# A nanobody against Vps28, side chain by side chain

Target, vacuolar protein sorting-associated protein 28 (Vps28) from Saccharomycetaceae: MDEIPLYDRDIGLKERETIETLSEIYSIIITIDQVEKLYIKDVIDNEQEYTQLVNKLLAQYNTLIANNENDPDFRQKFGSSINEFTKKYNVIASTGVIRLEKGIPMTVEHNNNTVGNGTNANSKNVAEATGNFITIMDAIKLNYRTKDQLHPLLAELLLSINRVTPLQRNNTQGDQDTAGSQSGEGNKKKLVEWIVKINKMKIDQELDDKDAKELLFDLDVAYKNFYSLLS

Starting nanobody: QVQLVETGGGLVQPGGSLRLSCTASGFTFRIDTANWVRQAPGKGLEWLSSISHDSEYILYADSVKGRFTISRDNAKNTLYLQMNSLQPDDTAVYFCAKNVLLPSARLKTYWGQGTQVTVSS

The two are predicted to dock like this:
Amino acid sequence: MDEIPLYDRDIGLKERETIETLSEIYSIIITIDQVEKLYIKDVIDNEQEYTQLVNKLLAQYNTLIANNENDPDFRQKFGSSINEFTKKYNVIASTGVIRLEKGIPMTVEHNNNTVGNGTNANSKNVAEATGNFITIMDAIKLNYRTKDQLHPLLAELLLSINRVTPLQRNNTQGDQDTAGSQSGEGNKKKLVEWIVKINKMKIDQELDDKDAKELLFDLDVAYKNFYSLLS
Amino acid sequence: QVQLVETGGGLVQPGGSLRLSCTASGFTFRIDTANWVRQAPGKGLEWLSSISHDSEYILYADSVKGRFTISRDNAKNTLYLQMNSLQPDDTAVYFCAKNVLLPSARLKTYWGQGTQVTVSS
Repeated sequence: MDEIPLYDRDIGLKERETIETLSEIYSIIITIDQVEKLYIKDVIDNEQEYTQLVNKLLAQYNTLIANNENDPDFRQKFGSSINEFTKKYNVIASTGVIRLEKGIPMTVEHNNNTVGNGTNANSKNVAEATGNFITIMDAIKLNYRTKDQLHPLLAELLLSINRVTPLQRNNTQGDQDTAGSQSGEGNKKKLVEWIVKINKMKIDQELDDKDAKELLFDLDVAYKNFYSLLS
Repeated sequence: QVQLVETGGGLVQPGGSLRLSCTASGFTFRIDTANWVRQAPGKGLEWLSSISHDSEYILYADSVKGRFTISRDNAKNTLYLQMNSLQPDDTAVYFCAKNVLLPSARLKTYWGQGTQVTVSS
């Protein structure tokens, strides 16, 4: 049973207003938590209605915070963060807290995590990059081993990956993300190294079996990392 | 030149099954990867499954794994998608696509026009 202490007998009007504000915040947290759980379980299945409802609740929450964040009594009772507030008052709403911390609906978050622009074009680019990985690996297994065969295939693969994950082009200014971004960059780097190596081959020179196996291994690793970035 | 034509779409009740076909005409390709992709109303394209030319390499999106089965018949130049346990959120236009290695050692993707699948109670 989770409660916010509402009243003391001698609490002034200002403290009553603060307690009412905290109660509104509590209600929003619980409501978002329930809406999130119902959407995750497909009980609420209309994406647009979910997004509109969550945006409305987030806006209400942000308004309450903004209107009260400079009030010392509110700051004392709310704490420094939503996590402190929920811990202090034993509010069990972890899913709702996560949504409030992110500040955007789950449906919007997923679009932002997948490059955001042109969702339709992005998914088409995913299908093309996936197919290119598989087709190139098959070609290598069927002895496509010369510079004239491999260089254009690997170059096209890199371009198709870049259409899905465009961070490679301008990532000379240091490291923006951790292992996930670094993994994606590392695999693009390995593909570029192969393109450079193959470009140095003589016309009609073929990769030997050892290099072909190594290239297949590197392509398989690059594919798995590419696929993991889409999840 | 190369044309992909999807068939087998239609209206089905939740829990039902459909089998989609995609027949290619034009050139036969030594190396190609075949794919199914769908577009739900008001949404972008979603990749569903891929199959290598020799059917030895098959991939599924998590959203359809266990319910959908991709296969191909190279003699008929036809790609299939068996869809089981269909639910309303499987309602979409379903497209086939082929990633093809051209004789010029270049990759090209061909897309079909799509077939409508509607799952409604």

The site is almost entirely helical. Target residues G131, I134 and T135 lie at its center, with hydrophobic side chains such as L142 and L153 and acidic ones such as E128, D138 and D220 around them. The nanobody meets this surface with its three CDR loops and part of its framework.

Numbering runs sequentially along each chain and follows no antibody scheme. Every replacement is made in the working design, meaning the best binder so far. All structures and outcomes here are computed, and none is an experimental measurement.

## CDR2 and its neighboring loops

What does Y57→F do in CDR2?

Prediction: Affinity is expected to stay about the same, so the starting design is kept. Tyrosine rests against target I134 and M137, while phenylalanine meets I134 and Y223 in a shifted pose. The hydroxyl appears dispensable.

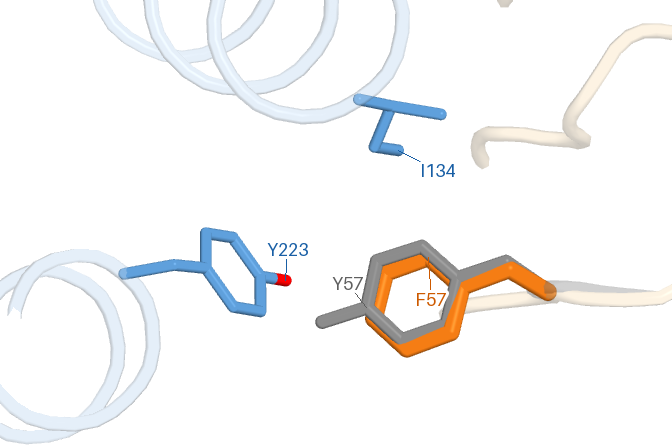
Y57→F near target I134 and Y223, with the old side chain gray, the new one orange and target residues blue. The close-ups each come from a single predicted structure, whose polar contacts are dashed; the text counts only contacts that most of the models share.

How does T33→V/S52→G fare?

Prediction: The modelled interaction gets weaker, and the variant cannot be placed reliably. Binder T33, in CDR1, normally touches target G131 and I134 and hydrogen-bonds to T135, whereas S52 only grazes I134 and D138. Valine has threonine's shape without its hydroxyl, a plausible cost, though glycine may also loosen CDR2.

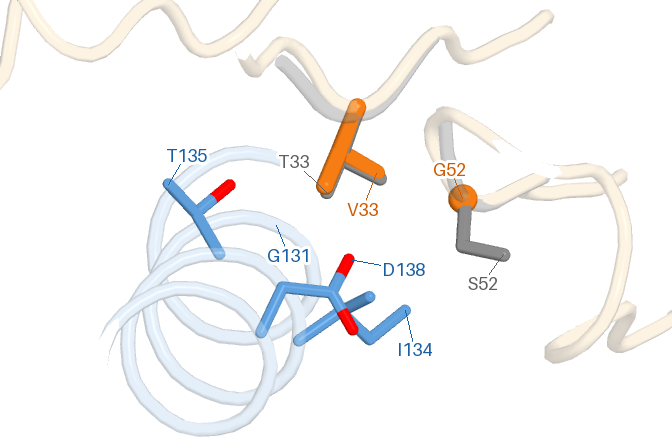
T33→V/S52→G beside target G131, I134, T135 and D138.

What follows from I31→S/L107→I?

Prediction: This pair is expected to reduce affinity. Binder I31 covers target residues including A139 and L142, and L107 of CDR3 nestles among N132, T135, I136, L153 and E156. No dependable pose emerges afterward. Serine offers less hydrophobic surface and isoleucine branches closer to the backbone, so either could spoil the fit.

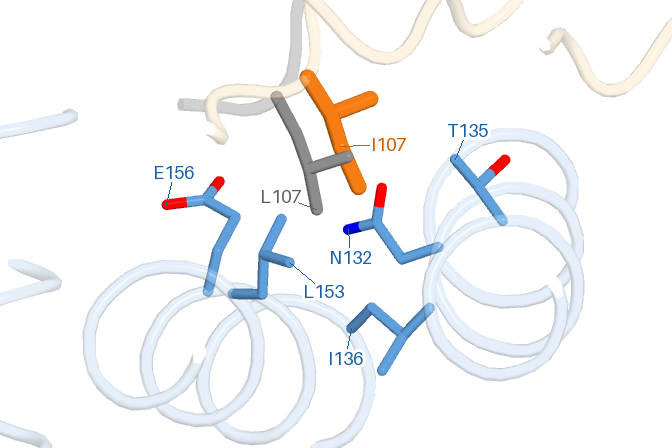
L107→I among target N132, T135, I136, L153 and E156.

What happens with H53→Y?

Prediction: The modelled interaction gets much stronger, and this variant becomes the working design. Histidine hardly reaches target D138, but tyrosine lies against both D138 and L142. The larger ring probably fills space beside the leucine. Elsewhere, binder N99 gains hydrogen bonds to target N132 and T135.

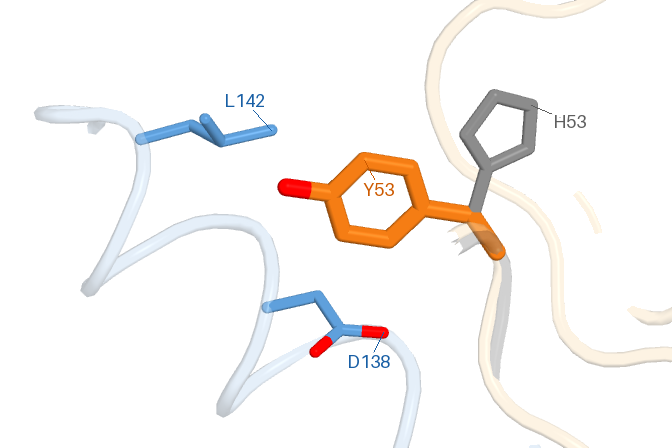
H53→Y beside target D138 and L142.

## CDR3 alongside CDR2

Does A105→P change anything?

Prediction: It is predicted to be harmless but no improvement, and is not adopted. Both residues contact target Q149. The binder picks up contacts with target N120, V126 and D138, while N99 loses its new hydrogen bonds and T109 leaves target E128. These changes may cancel out.

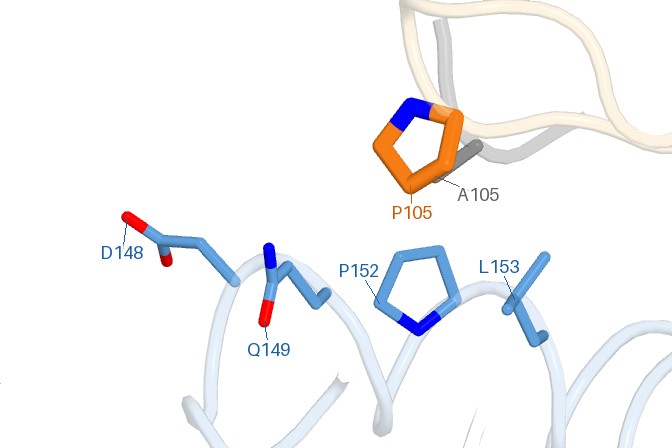
A105→P near target D148, Q149, P152 and L153.

What is the effect of S52→Y/L107→N?

Prediction: Affinity is expected to fall. The nanobody adopts a different pose, with Y52 touching target I30 and Q34 and hydrogen-bonding to T31, and N107 against target E24. Added bulk at 52, a polar amide in leucine's niche, or both may disfavor the original site.

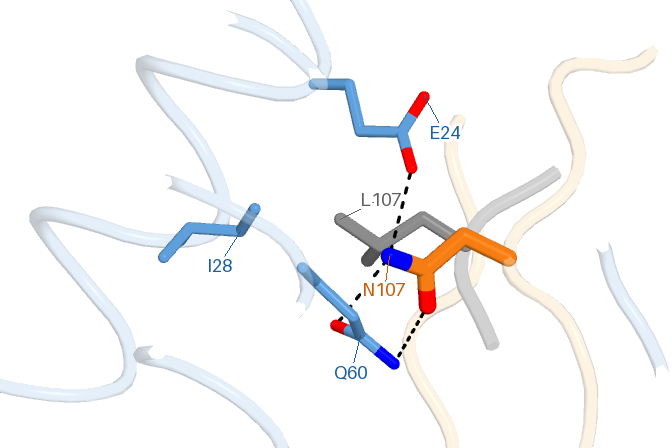
L107→N with target E24, I28 and Q60.

And Y53→H/L107→I?

Prediction: The modelled interaction becomes far weaker, with no trustworthy placement. Restoring histidine presumably gives up tyrosine's contact with target L142. Isoleucine may add a poor fit near target I136 and L153, but its share cannot be separated.

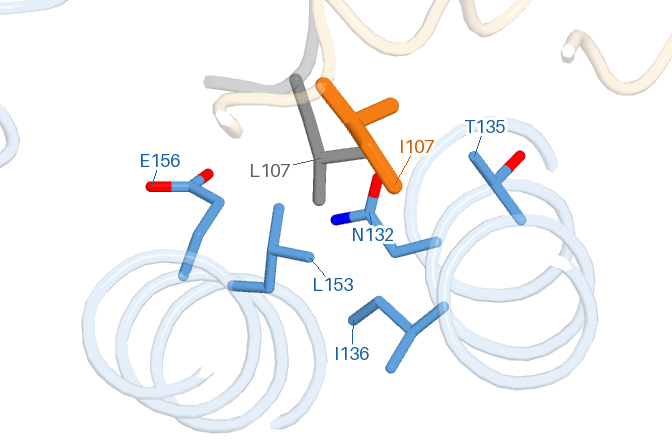
L107→I shown against target N132, T135, I136, L153 and E156.

## The loops over the central helix

How does the interface respond to T33→L?

Prediction: This replacement is expected to reduce affinity sharply. In the working design, T33 sits against target G131 and I134 and hydrogen-bonds to both the side chain and backbone of T135. Leucine yields no reliable pose. Its side chain cannot make those bonds and is probably too large for so close an approach to the helix.

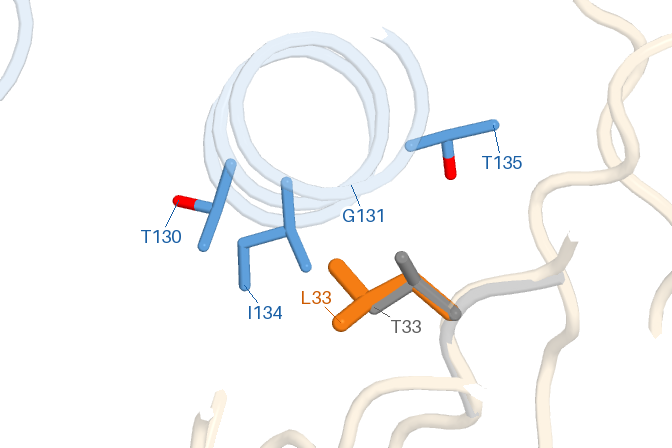
T33→L beside target T130, G131, I134 and T135.

What about T33→V/Y57→F?

Prediction: The pair is predicted to be very harmful, and its contacts cannot be assigned. Y57→F alone is neutral in the starting design, so suspicion falls on valine. That suggests the right size is not enough at 33 without a hydroxyl for target T135.

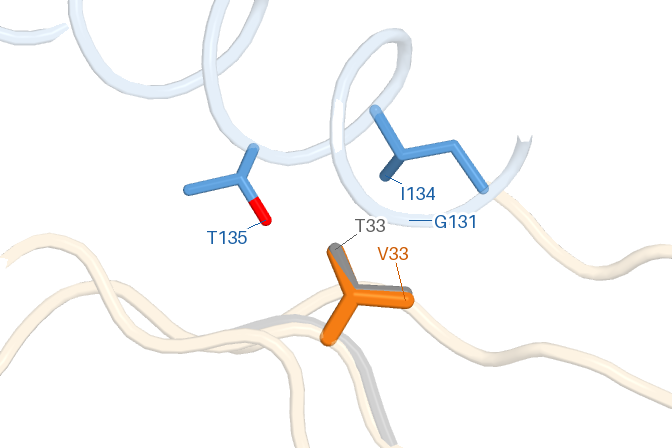
T33→V near target G131, I134 and T135.

Where does Y53→H/T109→V lead?

Prediction: Computed binding is much weaker, and the pose is uncertain. Losing tyrosine's fit against target D138 and L142 could explain this alone. Binder T109 touches target E128, where valine would put a wholly nonpolar group beside a charge.

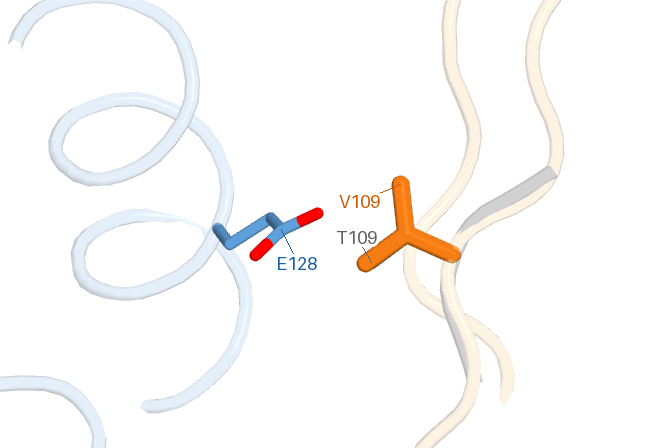
T109→V next to target E128.

How does A105→G/L107→I compare?

Prediction: A large drop in affinity is expected, and no convincing complex forms in the model. Glycine removes the methyl group that meets target Q149 and may make CDR3 more mobile, while isoleucine reshapes the side chain facing target I136 and L153. Either could be responsible.

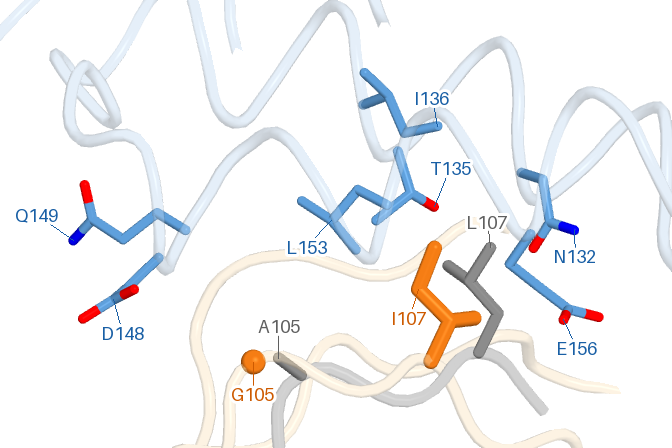
A105→G/L107→I with target residues including T135, I136, Q149 and L153.

What comes of T33→V/T109→V?

Prediction: The modelled interaction weakens greatly, leaving no clear pose. Each threonine trades its hydroxyl for a methyl, one at target T135 and the other near E128. Lost hydrogen bonding at 33 would fit the other variants there, although 109 may contribute.

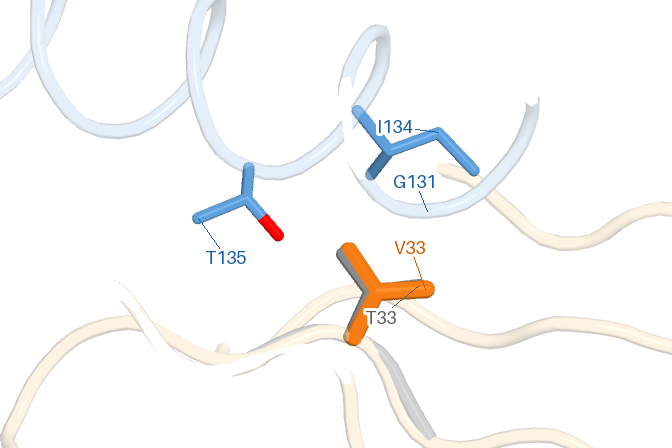
T33→V facing target G131, I134 and T135.

## The flanks of the site

What does Y57→R/A105→P bring?

Prediction: It is expected to enhance affinity, and both replacements join Y53 in the working design. Arginine keeps the contacts with target I134 and M137 and adds a salt bridge to D220, despite the nearby positive charge of K141. Proline now reaches target L153 as well as Q149, and binder Y60 gains a backbone hydrogen bond to target Y227. Since A105→P alone is neutral, arginine is the likelier source of the gain, though the two may cooperate.

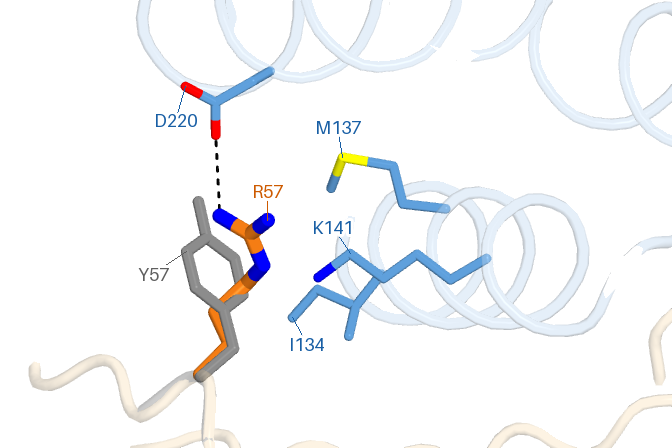
Y57→R among target I134, M137, K141 and D220.

How does R57→D/L107→N turn out?

Prediction: Affinity is expected to fall steeply, and the binder has no well-defined position. Aspartate would face target D220 with a like charge, and it lacks arginine's long stem for I134 and M137. Asparagine would bring polarity to target I136 and L153, so both replacements are suspect.

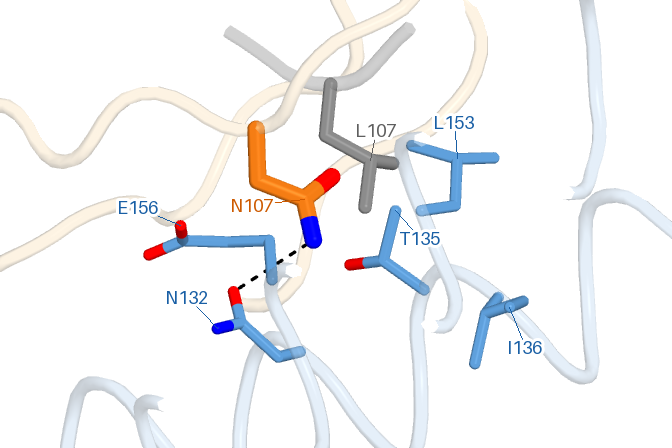
L107→N amid target N132, T135, I136, L153 and E156.

What results from S52→Y/Y53→N?

Prediction: This variant is predicted to be highly harmful and gives no credible pose. Asparagine removes the ring lying on target D138 and L142. A tyrosine one position earlier does not appear to substitute, and may crowd target I134 and D138.

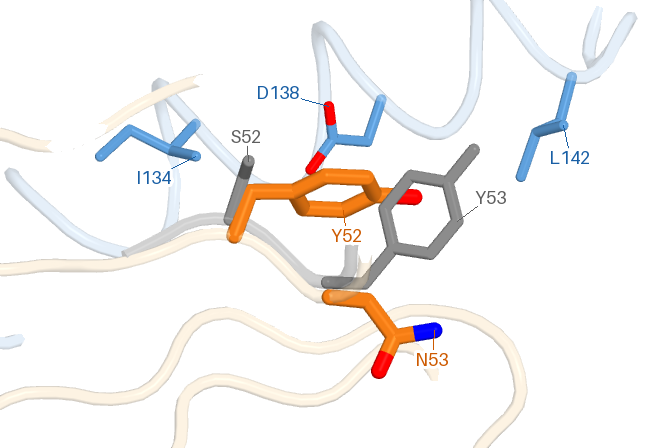
S52→Y/Y53→N beside target I134, D138 and L142.

What does L101→D do in CDR3?

Prediction: The modelled interaction gets weaker. Leucine leans on target Y144 and L153, whereas aspartate makes only a hydrogen bond to Y144. Binder N99 also loses hydrogen bonds to target N132 and T135, while I31 gains contact with D138. The new bond apparently does not repay the lost hydrophobic packing.

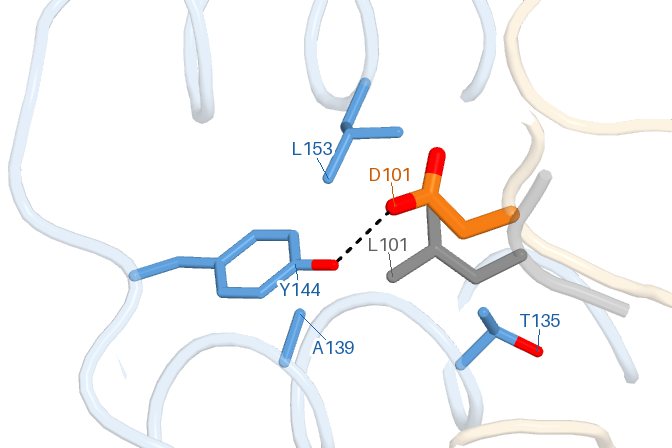
L101→D near target T135, A139, Y144 and L153.

## CDR1 against the helix

How does D32→Q/T33→Y behave?

Prediction: It is expected to reduce affinity greatly. Binder D32 only brushes target T135, and glutamine finds no lasting partner. Tyrosine lies on target T130, G131 and I134 without threonine's bonds to T135. The pose shifts and binder Y53 loses target L142, suggesting that bulk at 33 displaces the neighboring loop.

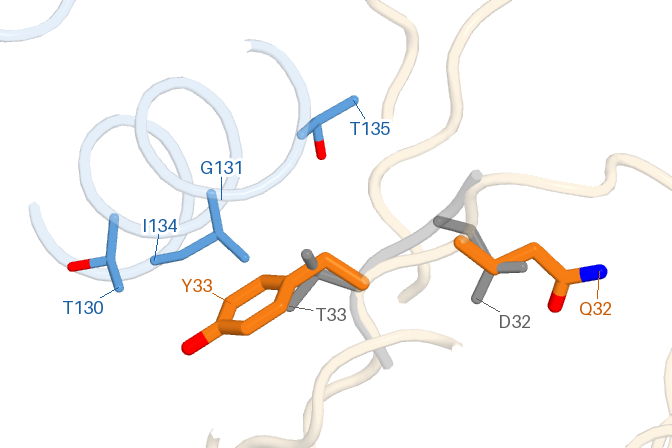
D32→Q/T33→Y with target T130, G131, I134 and T135.

## The whole interface

The best design carries H53→Y/Y57→R/A105→P. It is predicted to bind far better than the start, with moderate confidence in the modelled interface.

Its sequence: QVQLVETGGGLVQPGGSLRLSCTASGFTFRIDTANWVRQAPGKGLEWLSSISYDSERILYADSVKGRFTISRDNAKNTLYLQMNSLQPDDTAVYFCAKNVLLPSPRLKTYWGQGTQVTVSS

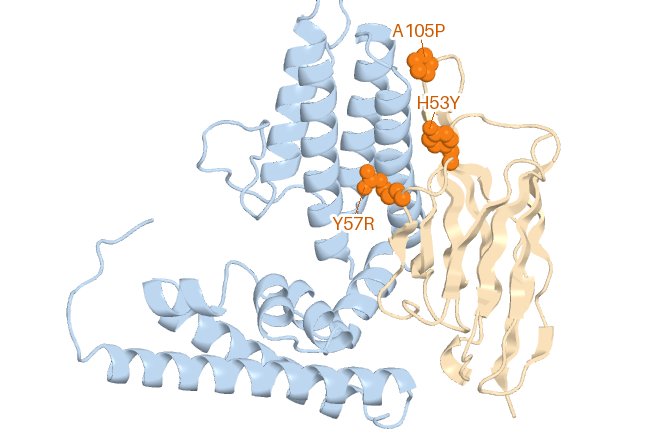
The final complex, with the target pale blue, the binder pale orange and the side chains from H53→Y/Y57→R/A105→P as orange spheres.

The predictions favor a small hydrogen-bonding threonine at binder position 33, facing target T135, with hydrophobic packing around it. Tyrosine at 53 covers target D138 and L142, and leucine at 101 meets Y144 and L153. Arginine at 57, paired here with proline at 105, suits a patch that offers both nonpolar surface and the charge of target D220. Leucine also looks worth keeping at 107, although it is only ever replaced together with another residue.

The predictions disfavor bulk or loss of the hydroxyl at 33, histidine at 53 and aspartate at 101. On the less certain evidence of paired replacements, they also argue against tyrosine at 52, an acid at 57, and isoleucine or asparagine at 107.